Engineer: The target is the putative NAD(P)H nitroreductase YodC from Pseudomonadota.

Target sequence: MSAIAEVIKSRISANSYDTERSLTDAQVAELVNLATHAPSAFNLQNWKFLAVRSTEAKARLLPLAFGQQKVTDAAVTFIVCGTLNPHVTLPAALKPTLDAGIIDQSIYDMWVGAAQGMYQENAQLQRDEAIRSGSLAAMTLMLAAKGQGLVSTPMIGFDQSAVAKEFGLSDEEVPVMLITVGYPGAANWPQKPRKAVNDVLQFV

Starting minibinder: SITLEELAEAADMTPEELKELFDLIGIDSYDNLYEIMKKLSRIALKVVKGKYEETGVDPETAEKAAEVMQRLSEKFGEMFSY

Predicted starting complex, target first:
Amino acid sequence: MSAIAEVIKSRISANSYDTERSLTDAQVAELVNLATHAPSAFNLQNWKFLAVRSTEAKARLLPLAFGQQKVTDAAVTFIVCGTLNPHVTLPAALKPTLDAGIIDQSIYDMWVGAAQGMYQENAQLQRDEAIRSGSLAAMTLMLAAKGQGLVSTPMIGFDQSAVAKEFGLSDEEVPVMLITVGYPGAANWPQKPRKAVNDVLQFV
Amino acid sequence: SITLEELAEAADMTPEELKELFDLIGIDSYDNLYEIMKKLSRIALKVVKGKYEETGVDPETAEKAAEVMQRLSEKFGEMFSY
Repeated sequence: MSAIAEVIKSRISANSYDTERSLTDAQVAELVNLATHAPSAFNLQNWKFLAVRSTEAKARLLPLAFGQQKVTDAAVTFIVCGTLNPHVTLPAALKPTLDAGIIDQSIYDMWVGAAQGMYQENAQLQRDEAIRSGSLAAMTLMLAAKGQGLVSTPMIGFDQSAVAKEFGLSDEEVPVMLITVGYPGAANWPQKPRKAVNDVLQFV
Repeated sequence: SITLEELAEAADMTPEELKELFDLIGIDSYDNLYEIMKKLSRIALKVVKGKYEETGVDPETAEKAAEVMQRLSEKFGEMFSY
């Protein structure tokens, strides 16, 4: 079994964390560095991460995460966001790909124009793309954490608009999920069972 | 679906006590735990920040709402994680 397959098959959603172990700034930054290697449409990279670590910030996040103690017990809780207005940000995001010679000017212009046509005045598609990009980065972050001997938990149980307001997110920053990360505690559930492949796969 | 009786048991309250609390804070439906937790959590945040006047209820009621949020989270919180 490949090292990647092992990480994928063994990652759990942690119930408990070792509250005596923290993560350094460098460790948190490296998790985000790895997460940002996720793919995104047009290489938009339309994501943002807030790393909630201080006792004070965790205390404010905890009630908005429905009192889930993982928020405070983990070494860090990420607020993972996707960002809106991808057609506005794409020229700058894609420029390094052009400068590196990976694409030529005609491809660059075609992609920028395509994004303009797709997203301009299309709030639903902009939101879909923000959530898609944030979720791909979030999954990559969780796999990276597992590969570094850490555990993580993605969470849906939070007040999205209240979190955005409390943590000063702009109208363009959509909270996608919370992710707790830290060293494993003593009593974690094993990975929950998965459906059979033929229940979710159809050849066409 | 979740019932008032199940919520009251989790909160260590009688159904009558919990209904009284919910009436005070504007919770009139008991079958959507996500929406219940959202309403409780907003009050609990104001309690954490000491902004009791912003809760719309007296301080004792706000403190109780925050307490109920924690008790419900202890019982049901794992369903809110992936």

Analyst: All structures and binding outcomes here are computed predictions, not measurements.

Engineer: The first design combines Y34F, S73G and S81T. Binder Y34, in helix 3, touches target F66 and hydrogen-bonds to the F158 backbone. Binder S73, in helix 4, bonds to the backbone of target F66, G67 and Q68, and loop residue S81 to target Q68 and K70. With these swaps, would the complex be more or less stable?

Analyst: More stable, by prediction, so this becomes the incumbent. F34 lies against target F66, I156 and G157, T81 meets target T153, and G73 only grazes the surface. Better packing may outweigh the lost hydrogen bonds, but this design cannot apportion the credit.

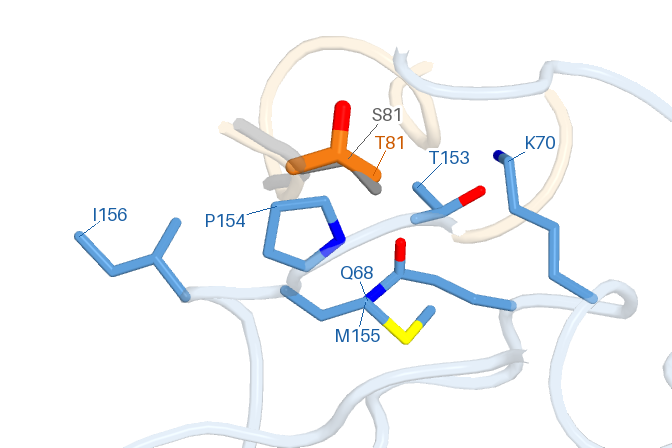
S81T near target Q68, K70 and T153, with the old side chain gray, the new one orange and target residues blue. In every panel, a dashed line is a polar contact in that particular model; the text follows the consensus of the predictions, so the two can differ.

Engineer: Binder L45, in helix 3, rests against target R60, P63, L64 and E166. Binder F80, in helix 4, contacts target F66, Q68 and G157, with backbone bonds to I156 and G157. Do L45Q and F80L strengthen the hold?

Analyst: No, predicted binding weakens. Q45 hydrogen-bonds to target E166 but leaves R60 and P63. L80 keeps the same partners, while binder F34 loses target I156 and G157. A polar residue may suit the leucine's patch poorly, though either swap could be responsible.

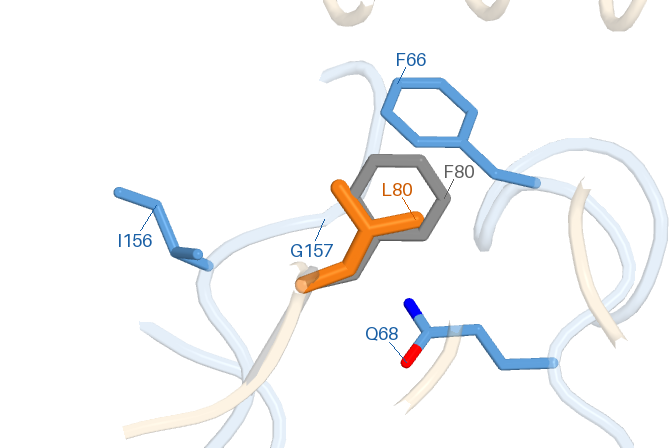
F80L beside target F66, Q68, I156 and G157.

Engineer: Binder R42, in helix 3, forms a salt bridge with target D159 and a hydrogen bond with S161. Does R42K retain, exceed or fall short of the incumbent's binding?

Analyst: It is predicted to retain it, and the incumbent stays. Lysine keeps the salt bridge without the bond to target S161, suggesting that the charge matters more.

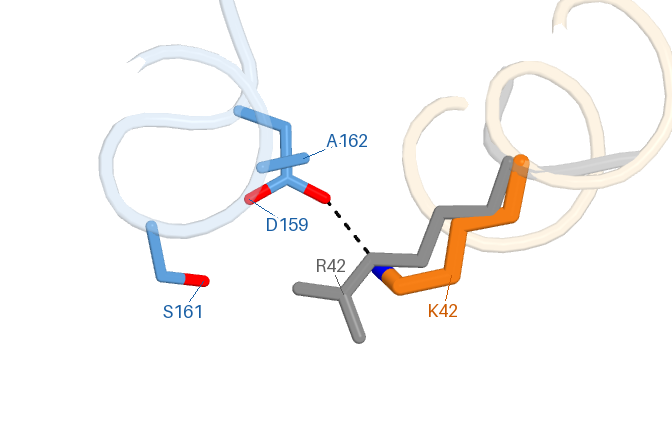
R42K beside target D159, S161 and A162.

Engineer: Binder F34 covers target F66, I156 and G157, while S41, also in helix 3, brushes target P63, L64, F66 and D159. Do F34E and S41F make a poorer binder?

Analyst: Yes, a far poorer one in the predictions. E34 has no lasting target contact. F41 presses against target P63 and F66, while binder M69 loses target F66 and G67. A charge probably suits the nonpolar patch badly, and the new ring may crowd its neighbors.

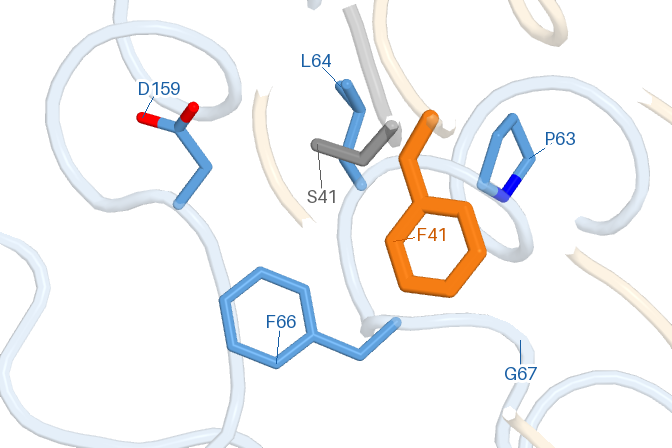
S41F among target P63, L64, F66 and D159.

Engineer: In helix 4, binder M69 lies against target P63, F66 and G67, and binder Q70 skims target L62, G67 and Q69. Would binding be better or worse after M69V and Q70S?

Analyst: Better, as modelled, and both swaps carry forward. V69 contacts target F66, S70 grazes target G67, and binder E78 gains packing against target N15. The shorter side chains touch less, so the contacts do not readily explain the gain.

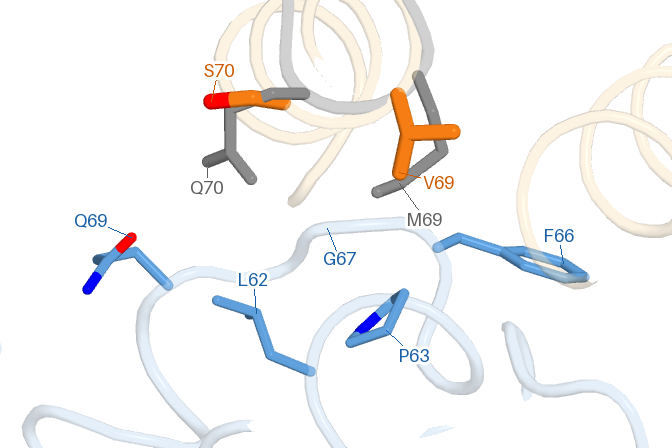
M69V and Q70S near target L62, P63, F66, G67 and Q69.

Engineer: Binder F34 and V69 both touch target F66, and binder S41 now hydrogen-bonds to the backbone of target P63. How does a design with F34Y, S41A and V69K stack up against the incumbent?

Analyst: Far behind on predicted binding. Y34 trades target I156 and G157 for a bond to the F158 backbone, A41 loses its hydrogen bond, and K69 lies against target P63 and F66. Binder V48, K49 and F80 also lose contacts. Lysine's charge on a nonpolar surface is a plausible cause, but it is not isolated.

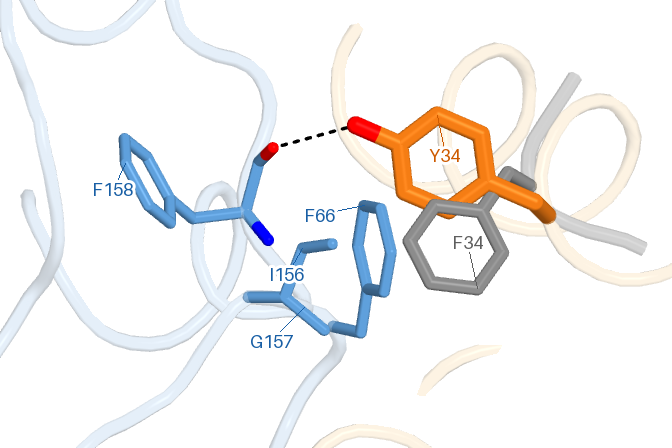
F34Y beside target F66, I156, G157 and F158.

Engineer: Binder R42 pairs with target D159 and S161, and binder V69 leans on target F66. If R42K and V69A went in, would the complex be more or less stable?

Analyst: Less stable, the predictions say. K42 keeps only the salt bridge, A69 hardly reaches target F66, and binder K49 loses packing against target E166. Since R42K alone is neutral in an earlier design, suspicion falls on alanine being too small.

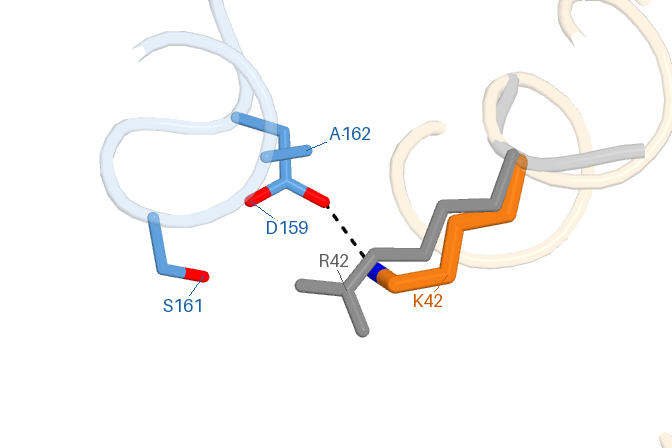
R42K with target D159, S161 and A162.

Engineer: Binder G73 makes only glancing contact with target F66, G67 and Q68. Does restoring serine with G73S strengthen the hold?

Analyst: No, computed binding gets weaker, so glycine stays. S73 regains its hydrogen bonds to that target backbone, while binder E78 loses packing against target N15. Those bonds may not repay the cost of shedding water and fitting a side chain so close to the loop.

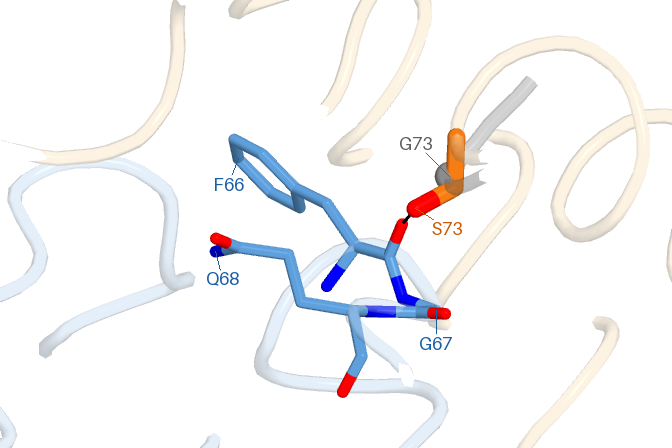
G73S beside target F66, G67 and Q68.

Engineer: Binder S41 bonds to the backbone of target P63. Does S41G retain, exceed or fall short of the incumbent's binding?

Analyst: It exceeds it in the predictions and becomes the incumbent. G41 gives up the bond and just brushes target P63 and L64. No new contact explains this, though removing the side chain may let helix 3 settle more comfortably.

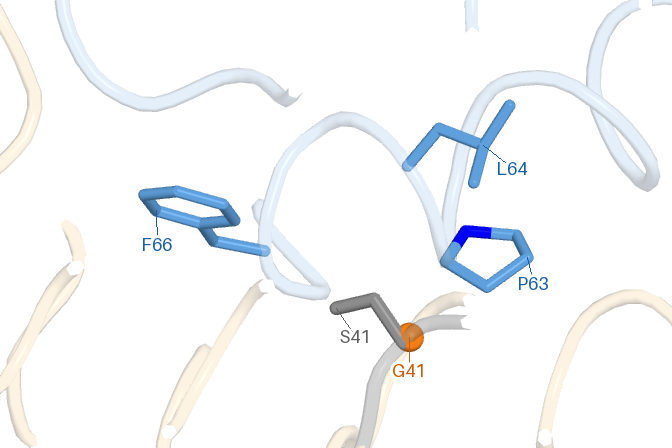
S41G beside target P63, L64 and F66.

Engineer: Binder F34 and F80 both lie against target F66 and G157, with F34 also covering target I156. Is a design with F34L and F80L a poorer binder?

Analyst: Yes, it is expected to be poorer. L34 reaches only target F66, while L80 keeps its partners and backbone bonds. Aromatic rings may cover this surface more fully, although the two effects cannot be separated.

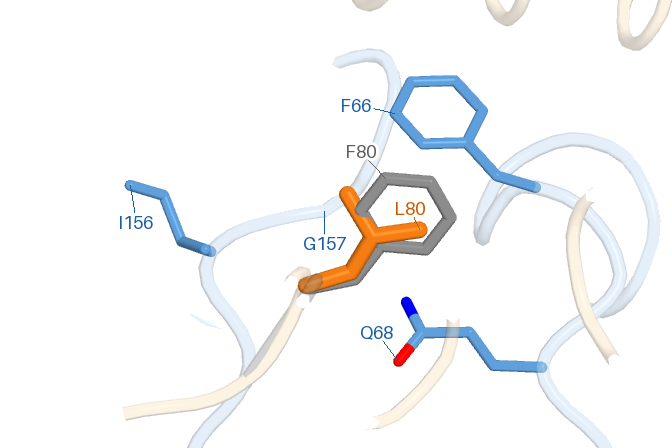
F80L with target F66, Q68, I156 and G157.

Engineer: Binder F80 touches target Q68 as well as F66 and G157. Would binding be better or worse after F80Y?

Analyst: Neither, it is predicted to be similar, and F80 stays. Y80 keeps the backbone bonds and exchanges packing against target Q68 for I156, while binder F34 loses target I156 and G157. The gains and losses may cancel.

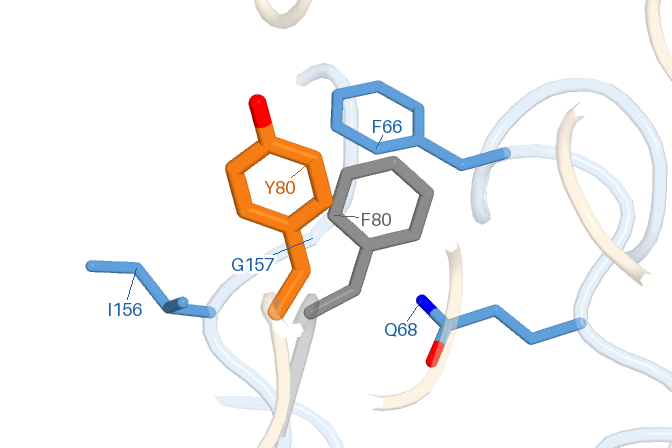
F80Y beside target F66, Q68, I156 and G157.

Engineer: Along helix 3, binder K38 touches target F66 and D159, R42 pairs with target D159 and S161, and V48 meets target A59. How does a design with K38N, R42K and V48F compare with the incumbent?

Analyst: It falls behind on modelled binding. N38 keeps the same neighbors, K42 keeps only the salt bridge, and F48 adds target R60, while binder K49 loses packing against target E166. The cost may come from removing a positive charge near target D159 or adding bulk at position 48.

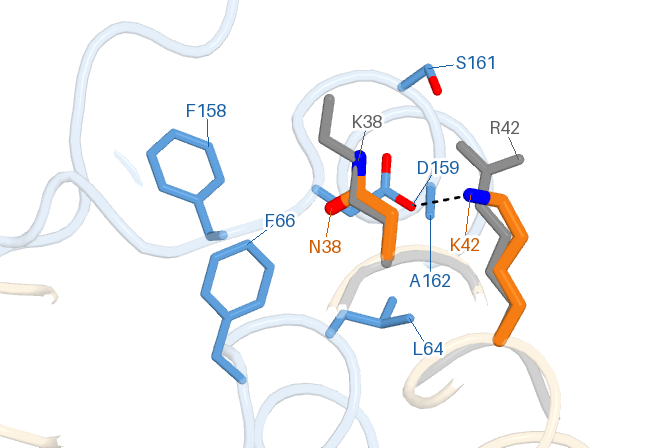
R42K and K38N near target F66, D159 and S161.

Engineer: Binder F34 still spans target F66, I156 and G157. With F34Y alone, would the complex be more or less stable?

Analyst: About equally stable, by prediction, so F34 stays. Y34 contacts only target F66, suggesting that a ring against that residue is enough. It also hints that the earlier steep drop with F34Y owes more to V69K or S41A.

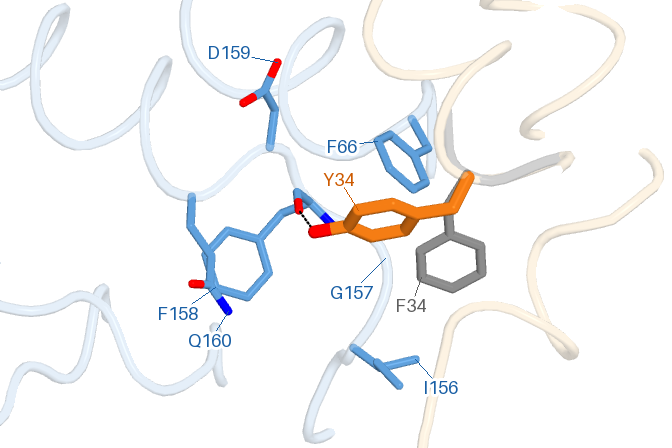
F34Y near target F66, I156, G157 and F158.

Engineer: Binder Y82, the terminal loop residue, rests on target P154, M155 and I156, and its backbone bonds to target S13 and P154. Binder R42 holds target D159 and S161. Do R42H and Y82N strengthen binding?

Analyst: No, predicted binding gets much weaker. H42 makes only a hydrogen bond to target D159. N82 keeps the tyrosine's partners and adds a bond to the backbone of target I156. Histidine is mostly uncharged and asparagine offers little nonpolar surface, so the missing salt bridge, the missing ring or both could be responsible.

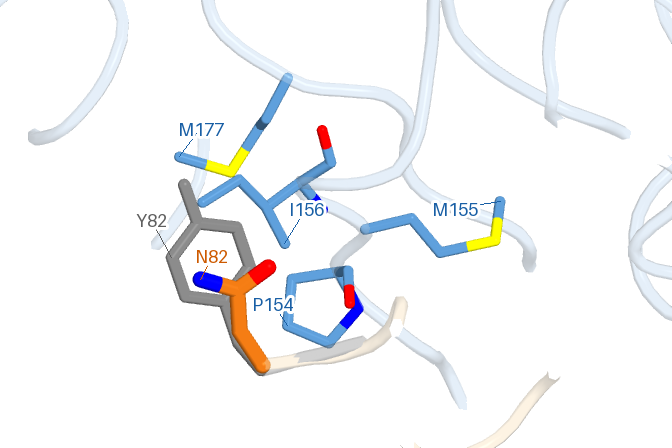
Y82N among target P154, M155, I156 and M177.

Engineer: In the incumbent, binder V69 now only skims target P63, F66 and G67. Does V69L retain, exceed or fall short of that design's binding?

Analyst: It is expected to retain it, and valine stays. L69 sits more closely against those residues, but extra contact here apparently adds little.

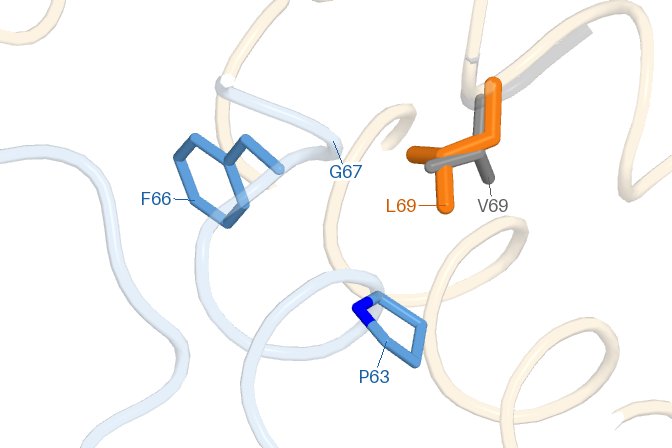
V69L beside target P63, F66 and G67.

Engineer: Which design is best overall?

Analyst: The one carrying Y34F, S41G, M69V, Q70S, S73G and S81T. Its predicted binding is far better than the starting design's, and its interface is modelled with confidence.

Final sequence: SITLEELAEAADMTPEELKELFDLIGIDSYDNLFEIMKKLGRIALKVVKGKYEETGVDPETAEKAAEVVSRLGEKFGEMFTY

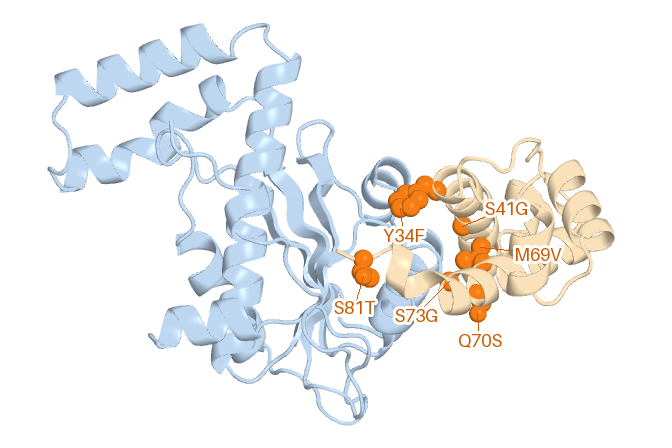
The final complex, with the target pale blue, the binder pale orange and side chains that differ from the start as orange spheres.

Engineer: What does this target want from a binder?

Analyst: The predictions favor nonpolar cover around target F66, supplied by binder F34, M37, F80 and the stem of K38. Phenylalanine or tyrosine serves at 34 and 80, and valine or leucine at 69. Binder L45 and V48 cover the target helix from A59 to L64. At the tail, binder F80 and Y82 make backbone bonds, while T81 and Y82 lie along target T153 to I156.

The favored design also pairs charges: arginine at 42 with target D159, where lysine does as well, binder K49 with target E166, and binder E78 with target K70. At 41 and 73, glycine is favored even over a hydrogen-bonding serine.

What to avoid is less certain, since it comes mostly from combined swaps. The predictions disfavor designs with charge at 34 or 69, alanine at 69, bulk at 41 or 48, a polar residue at 45, no positive charge at 38 or 42, or rings removed from 34, 80 or 82.